A serine set between an aspartate and an isoleucine marks the start of a helix on the target, a carrier domain-containing protein from Eubacteriales. The binding site runs along that helix and into the loop beyond it, and the binder is a 76-residue helical miniprotein. Every structure and every effect on binding described here comes from computation, not from measurement.

Target sequence: MKDTSKIVLDIISNIVLKKKRKLVKPEAKLREDLGLDSIKMIAISAMLIESGIDVNSTDNNVDLSRIETIQDVIDIADEIVNKGK

Starting binder sequence: SSKELKSELLEMLKEFIDELENSDESEPRREMAQNFKDFYDFVENRELSEYVLEVLFEIVEKEFEIAMERFRKENQ

Predicted complex (target, then binder):
Amino acid sequence: MKDTSKIVLDIISNIVLKKKRKLVKPEAKLREDLGLDSIKMIAISAMLIESGIDVNSTDNNVDLSRIETIQDVIDIADEIVNKGK
Amino acid sequence: SSKELKSELLEMLKEFIDELENSDESEPRREMAQNFKDFYDFVENRELSEYVLEVLFEIVEKEFEIAMERFRKENQ
């Protein structure tokens, strides 16, 4: 039973370059700080879905253009988890 | 099966990488090819469900089409 922040942080840590893993914090900017591109964002989405956080569901109405930081991803994941309850 | 879908996704990614590397050399194309290579390693090294693999097929194909359209507009 992990909170959403840990799930998201673990996923992103596994996707970023090893040298940037120490930068993985909620306030980190996905593009500017971590160097993530749209393809790496797809990988994050895949791992979230495997963890039970279905960001691809049409019912969740996720606006990915608004995502700038890891905290933004955590907020979206929290919304999805709460909506399924 | 998820093994078959994973193999098909990896093959598609390899084709996209080859196409990017055979086009005119530019920093955006080189960066995109590297990004697809990193994603290839991500997929190859993980167990992914059929649902996730199907989602990835659609998104990856769309992302490649968008990138190639952008590169086509930059070339004359």

Each trial edits the parent, meaning the best design so far, and is compared with it. Edits always refer to binder residues.

Trial 1. What does D24G, in a loop of the binder, do to binding?

Result: The edit is predicted to be harmless, and the parent stays. Neither aspartate nor glycine holds a steady contact with the target, so the lost charge and added flexibility seem to matter little here. Elsewhere, binder M32 loses its contact with target I39 at no evident cost.

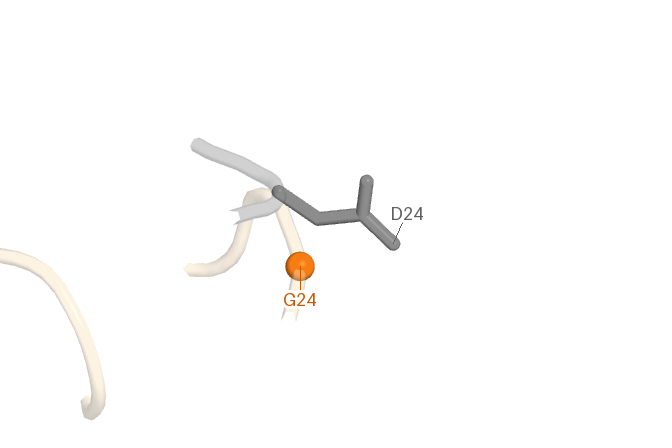
D24G is shown with no target residue near enough to draw, in the close-up colours of gray for the old side chain, orange for the new and blue for the target. The close-ups each come from a single predicted structure, whose polar contacts are dashed; only those that persist from model to model count as bonds in the text.

Trial 2. How does F36Y+L48V+V52I fare, with edits in helix 2, the following loop and helix 3?

Result: It is predicted to impair binding severely and is dropped. In the parent, F36 rests on target I39, L48 on target E50, and V52 against target A46, I49 and E50. The variant cannot be placed reliably on the target, so its contacts are unknown. Each substitution looks conservative, and this trial cannot apportion the blame.

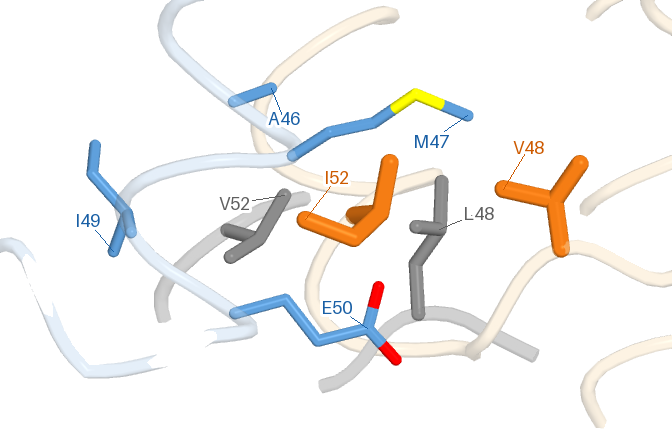
V52I and L48V are shown with target A46, M47, I49 and E50.

Trial 3. What follows from F42M in helix 2?

Result: The model predicts a harmful effect, so F42 stays. Its ring lies against target A43 and M47, whereas the methionine variant has no dependable bound structure. Methionine is also hydrophobic, but a flexible chain may cover this patch less well than a flat, rigid ring.

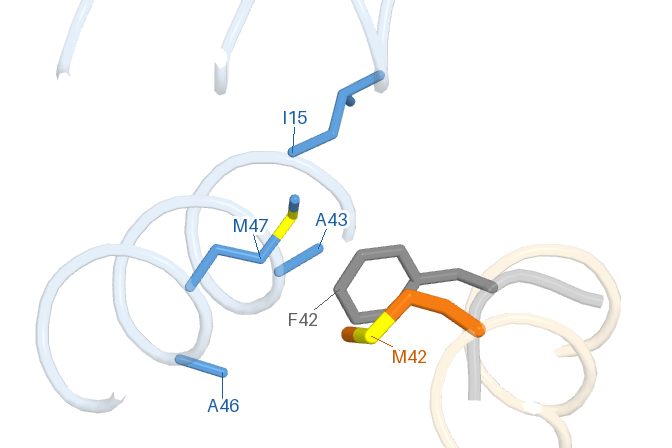
F42M is shown with target I15, A43, A46 and M47.

Trial 4. What happens with M32L, earlier in helix 2?

Result: Predicted binding is essentially unchanged, and the edit is not kept. M32 touches target I39, while the shorter leucine makes no lasting contact. As in trial 1, this contact appears dispensable, perhaps because binder F36 and F39 also cover I39 in the parent.

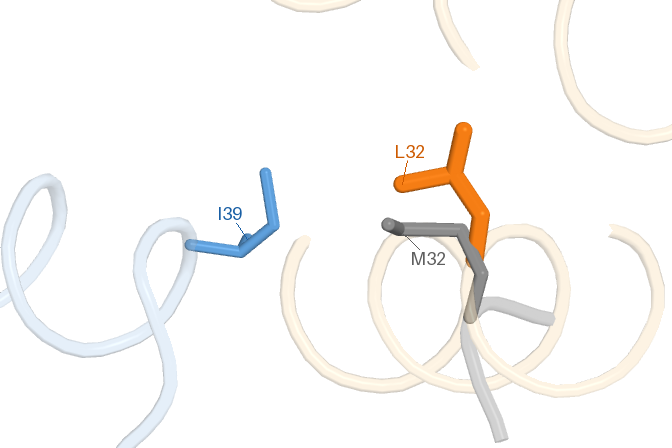
M32L is shown with target I39.

Trial 5. What is the effect of R46E+L48M+V55S, in the loop after helix 2 and in helix 3?

Result: Together these edits are predicted to impair binding, and none is carried forward. The parent sets R46 against target M47, L48 against target E50 and V55 against target N56. The variant's placement is too uncertain to read. A reversed charge near acidic E50, a more flexible chain at 48 or the loss of a nonpolar side chain at 55 could each contribute.

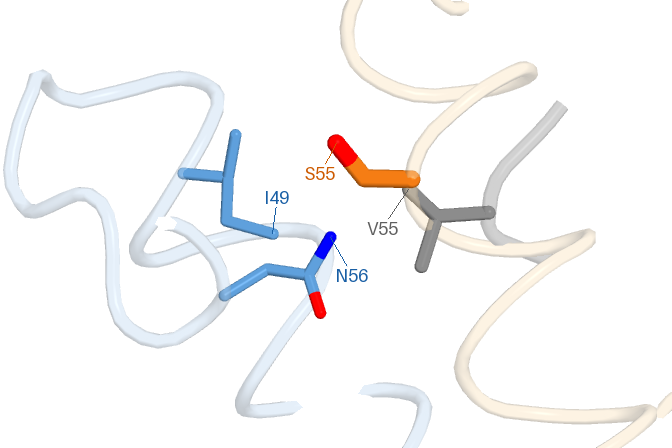
V55S is shown with target I49 and N56.

Trial 6. How does binding respond to R46V+Y51R+V52R, in the same loop and early in helix 3?

Result: The combination is predicted to be very harmful and is discarded. It replaces R46, which lies on target M47, along with V52 and Y51, which both touch target I49. Y51 also rests against target D54 and hydrogen-bonds to it. Arginines might seem to suit the target's nearby E50 and D54, yet no credible complex emerges. Long, charged chains may fit poorly over A46 and I49, though no single edit is isolated.

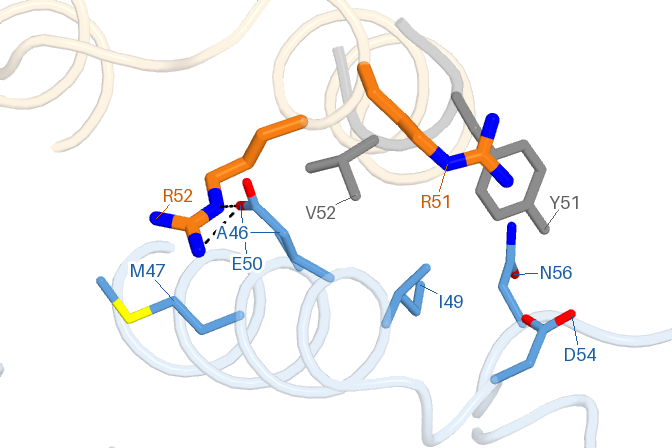
V52R and Y51R are shown with target A46, M47, I49, E50, D54 and N56.

Trial 7. What does V52I do on its own in helix 3?

Result: This edit is predicted to impair binding, so the parent stands. Valine nestles among target A46, I49 and E50, and with isoleucine the binder's position becomes uncertain. Isoleucine adds only one carbon, which suggests there is little spare room. The loss is smaller than in trial 2, so the other edits there probably added to the damage.

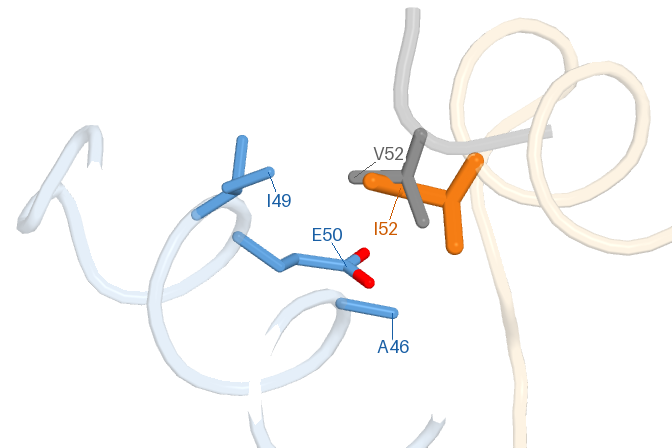
V52I is shown with target A46, I49 and E50.

Trial 8. And what about V52W at the same position?

Result: Tryptophan is predicted to be severely harmful and is rejected. Again no trustworthy bound structure is obtained. Its double ring is far bulkier than the valine that sits against target A46, I49 and E50. A larger penalty than for isoleucine fits the inference that space is limited.

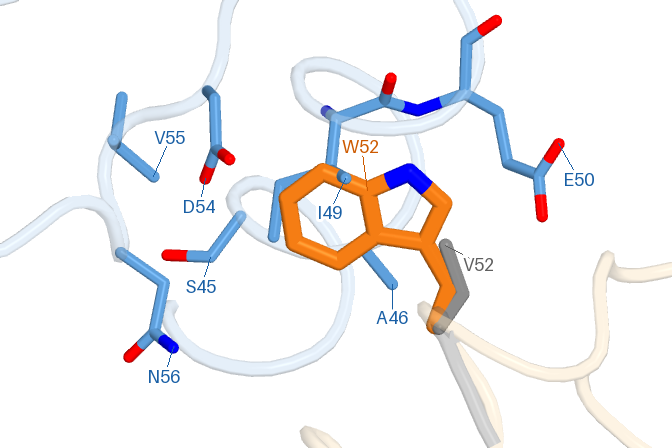
V52W, laid onto the parent's pose, is shown with target S45, A46, I49, E50, D54, V55 and N56.

Trial 9. How does F42Y in helix 2 compare with the parent?

Result: Binding is predicted to be impaired, and phenylalanine remains. Tyrosine keeps the ring that meets target A43 and M47, but the variant's docking is unresolved. Its hydroxyl may be crowded or lack a partner on this nonpolar patch. Taken with F42M, this suggests that both the ring's shape and its nonpolar edge matter.

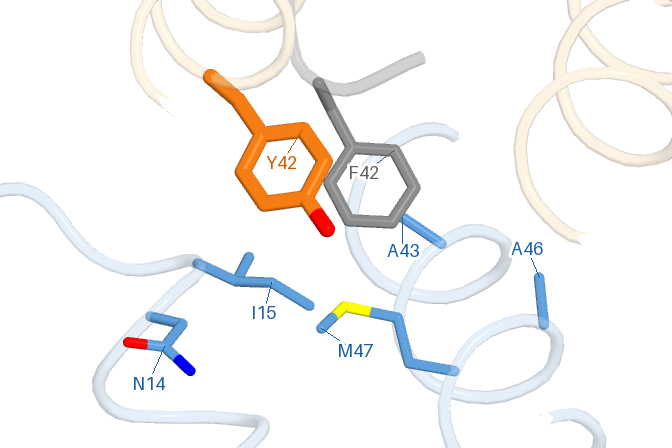
F42Y is shown with target N14, I15, A43, A46 and M47.

Trial 10. What comes of N35R in helix 2?

Result: The edit is predicted to improve binding, and this design becomes the parent. N35 hydrogen-bonds to target D37 and touches both D37 and I39. R35 gives up I39 but stays against D37 and forms a salt bridge with it. Pairing a positive side chain with this acid probably explains the gain. Binder M32 also leaves target I39, a loss tolerated before.

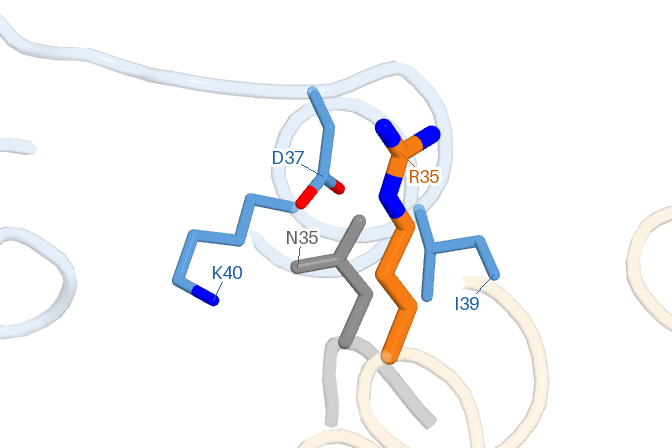
N35R is shown with target D37, I39 and K40.

Trial 11. What does R35N+R46N+E63L, spanning helix 2, the loop and helix 3, do to the new parent?

Result: The prediction is that it impairs binding greatly, so the N35R design remains the parent. At 35, the salt bridge to target D37 reverts to a hydrogen bond. R46 only grazes target N14 and M47, and N46 just brushes M47. E63 hydrogen-bonds to target S38 and touches I39 and I42, whereas leucine keeps only I42. Undoing N35R probably costs something, and losing the bond to S38 may add to it, but the shares are unknown.

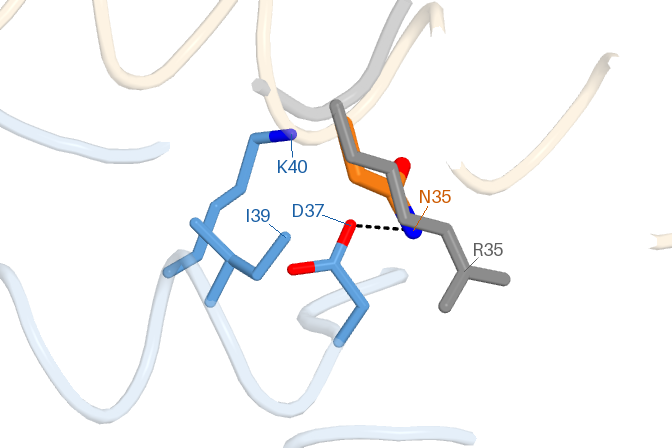
R35N is shown with target D37, I39 and K40.

Trial 12. What is the outcome of L48V alone, in the loop before helix 3?

Result: Valine is predicted to be harmful and is not adopted. L48 lies against target E50, which the shorter valine scarcely reaches. A glutamate has a nonpolar stem that a hydrophobic neighbour can cover, and position 48 seems to need enough length to do so.

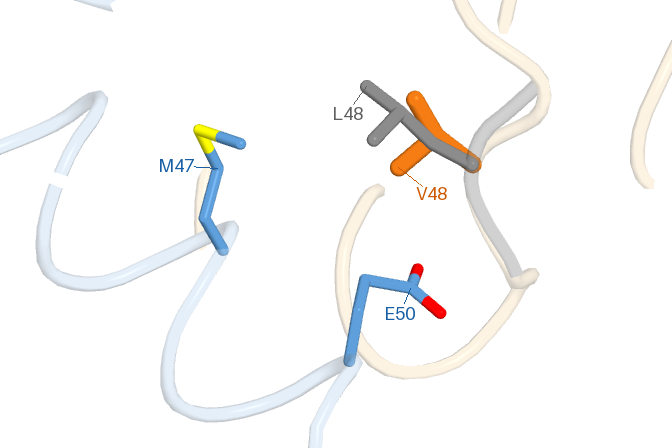
L48V is shown with target M47 and E50.

Trial 13. How does L48F fare in that loop?

Result: This edit is predicted to be harmless but no real help, and the parent keeps leucine. Phenylalanine preserves the contact with target E50 and extends to A46. That fits a need for reach at 48, while showing that an added contact need not bring a predicted gain.

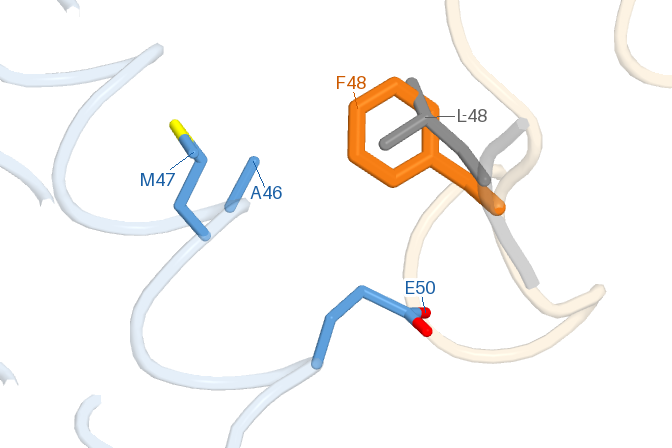
L48F is shown with target A46, M47 and E50.

Trial 14. What does I59M in helix 3 do?

Result: Methionine is predicted to be helpful and joins R35 in a new parent. I59 touches target I42. M59 keeps that contact and also reaches target S45 and N56. Its longer, unbranched chain probably follows the target's surface more closely than isoleucine can.

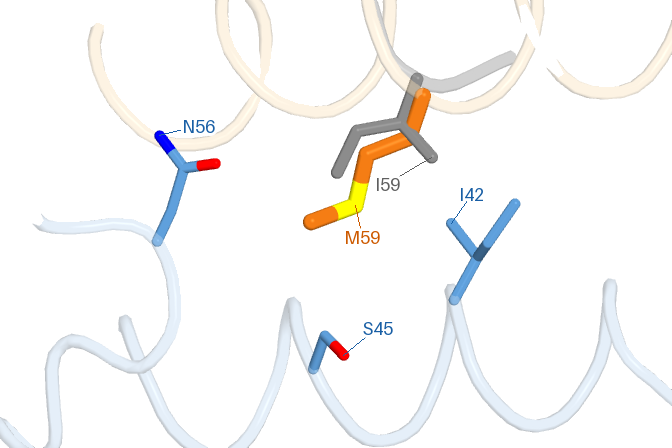
I59M is shown with target I42, S45 and N56.

Trial 15. What happens with Y51Q, early in helix 3?

Result: The edit is predicted to impair binding, so Y51 is retained. Tyrosine lies against target I49 and D54 and hydrogen-bonds to D54. Glutamine only skims I49 and loses D54, while binder M59 slips away from target N56. Although glutamine can form hydrogen bonds, it apparently cannot match a broad ring that holds a hydroxyl in position.

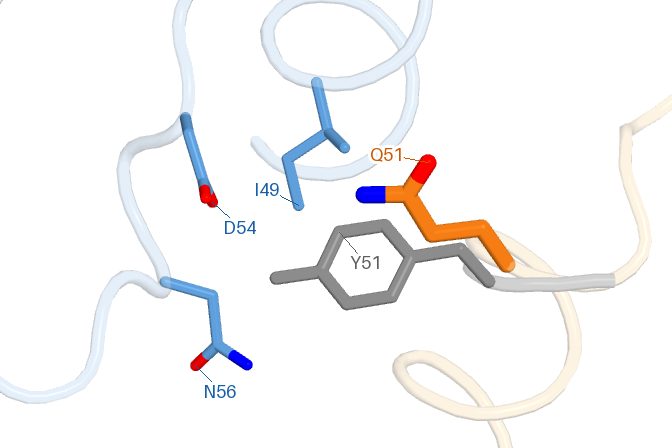
Y51Q is shown with target I49, D54 and N56.

Trial 16. What is the effect of L48F+V52T+V60M, in the loop and along helix 3?

Result: The set is predicted to improve binding, and all of it is carried forward. F48 again adds target A46 to its contact with E50. T52, about the size of valine, gives up target I49 but stays against A46 and E50 and gains a hydrogen bond to E50. V60 hardly reaches target I42, whereas M60 settles on both I39 and I42. L48F alone made no difference on an earlier parent, which points toward the other edits, but neither is isolated.

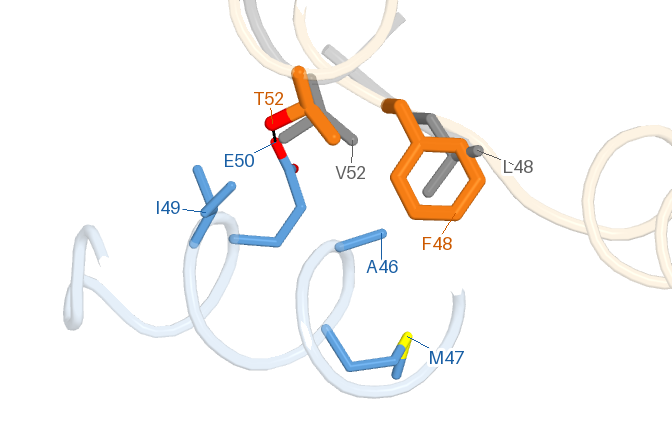
V52T and L48F are shown with target A46, M47, I49 and E50.

The best design overall carries N35R+L48F+V52T+I59M+V60M. It is predicted to bind far better than the starting design, and its interface is modelled with confidence.

Final binder sequence: SSKELKSELLEMLKEFIDELENSDESEPRREMAQRFKDFYDFVENREFSEYTLEVLFEMMEKEFEIAMERFRKENQ

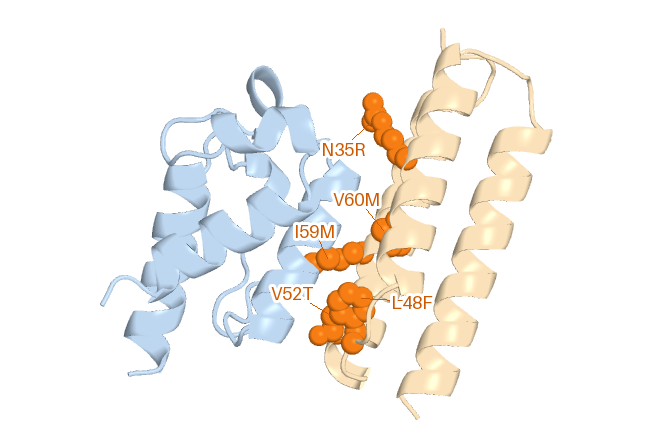
The whole final complex is shown with the target in pale blue, the binder in pale orange and the side chains that differ from the start as orange spheres.

For this target, the predictions favor nonpolar cover along the helix from I39 to M47, with polar partners at either end. Binder F36, F39, L56, M59 and M60 supply much of that cover, although only methionine at 59 is shown to help by itself. Position 42 favors phenylalanine, which in the final model meets target I15, A43, A46 and M47.

At one end, the predictions favor arginine at binder 35, paired with target D37. Binder D38 forms a salt bridge with target K40 and binder E63 hydrogen-bonds to target S38, though neither is tested alone. At the other end, tyrosine at 51 suits target I49 and D54. Target E50 is met by hydrogen bonds from binder S49, a leucine or phenylalanine at 48, and a small residue at 52, either valine or, in the best combination, threonine.

The predictions argue against anything larger than valine at 52, methionine or tyrosine at 42, a side chain as short as valine at 48, and glutamine in place of the ring at 51.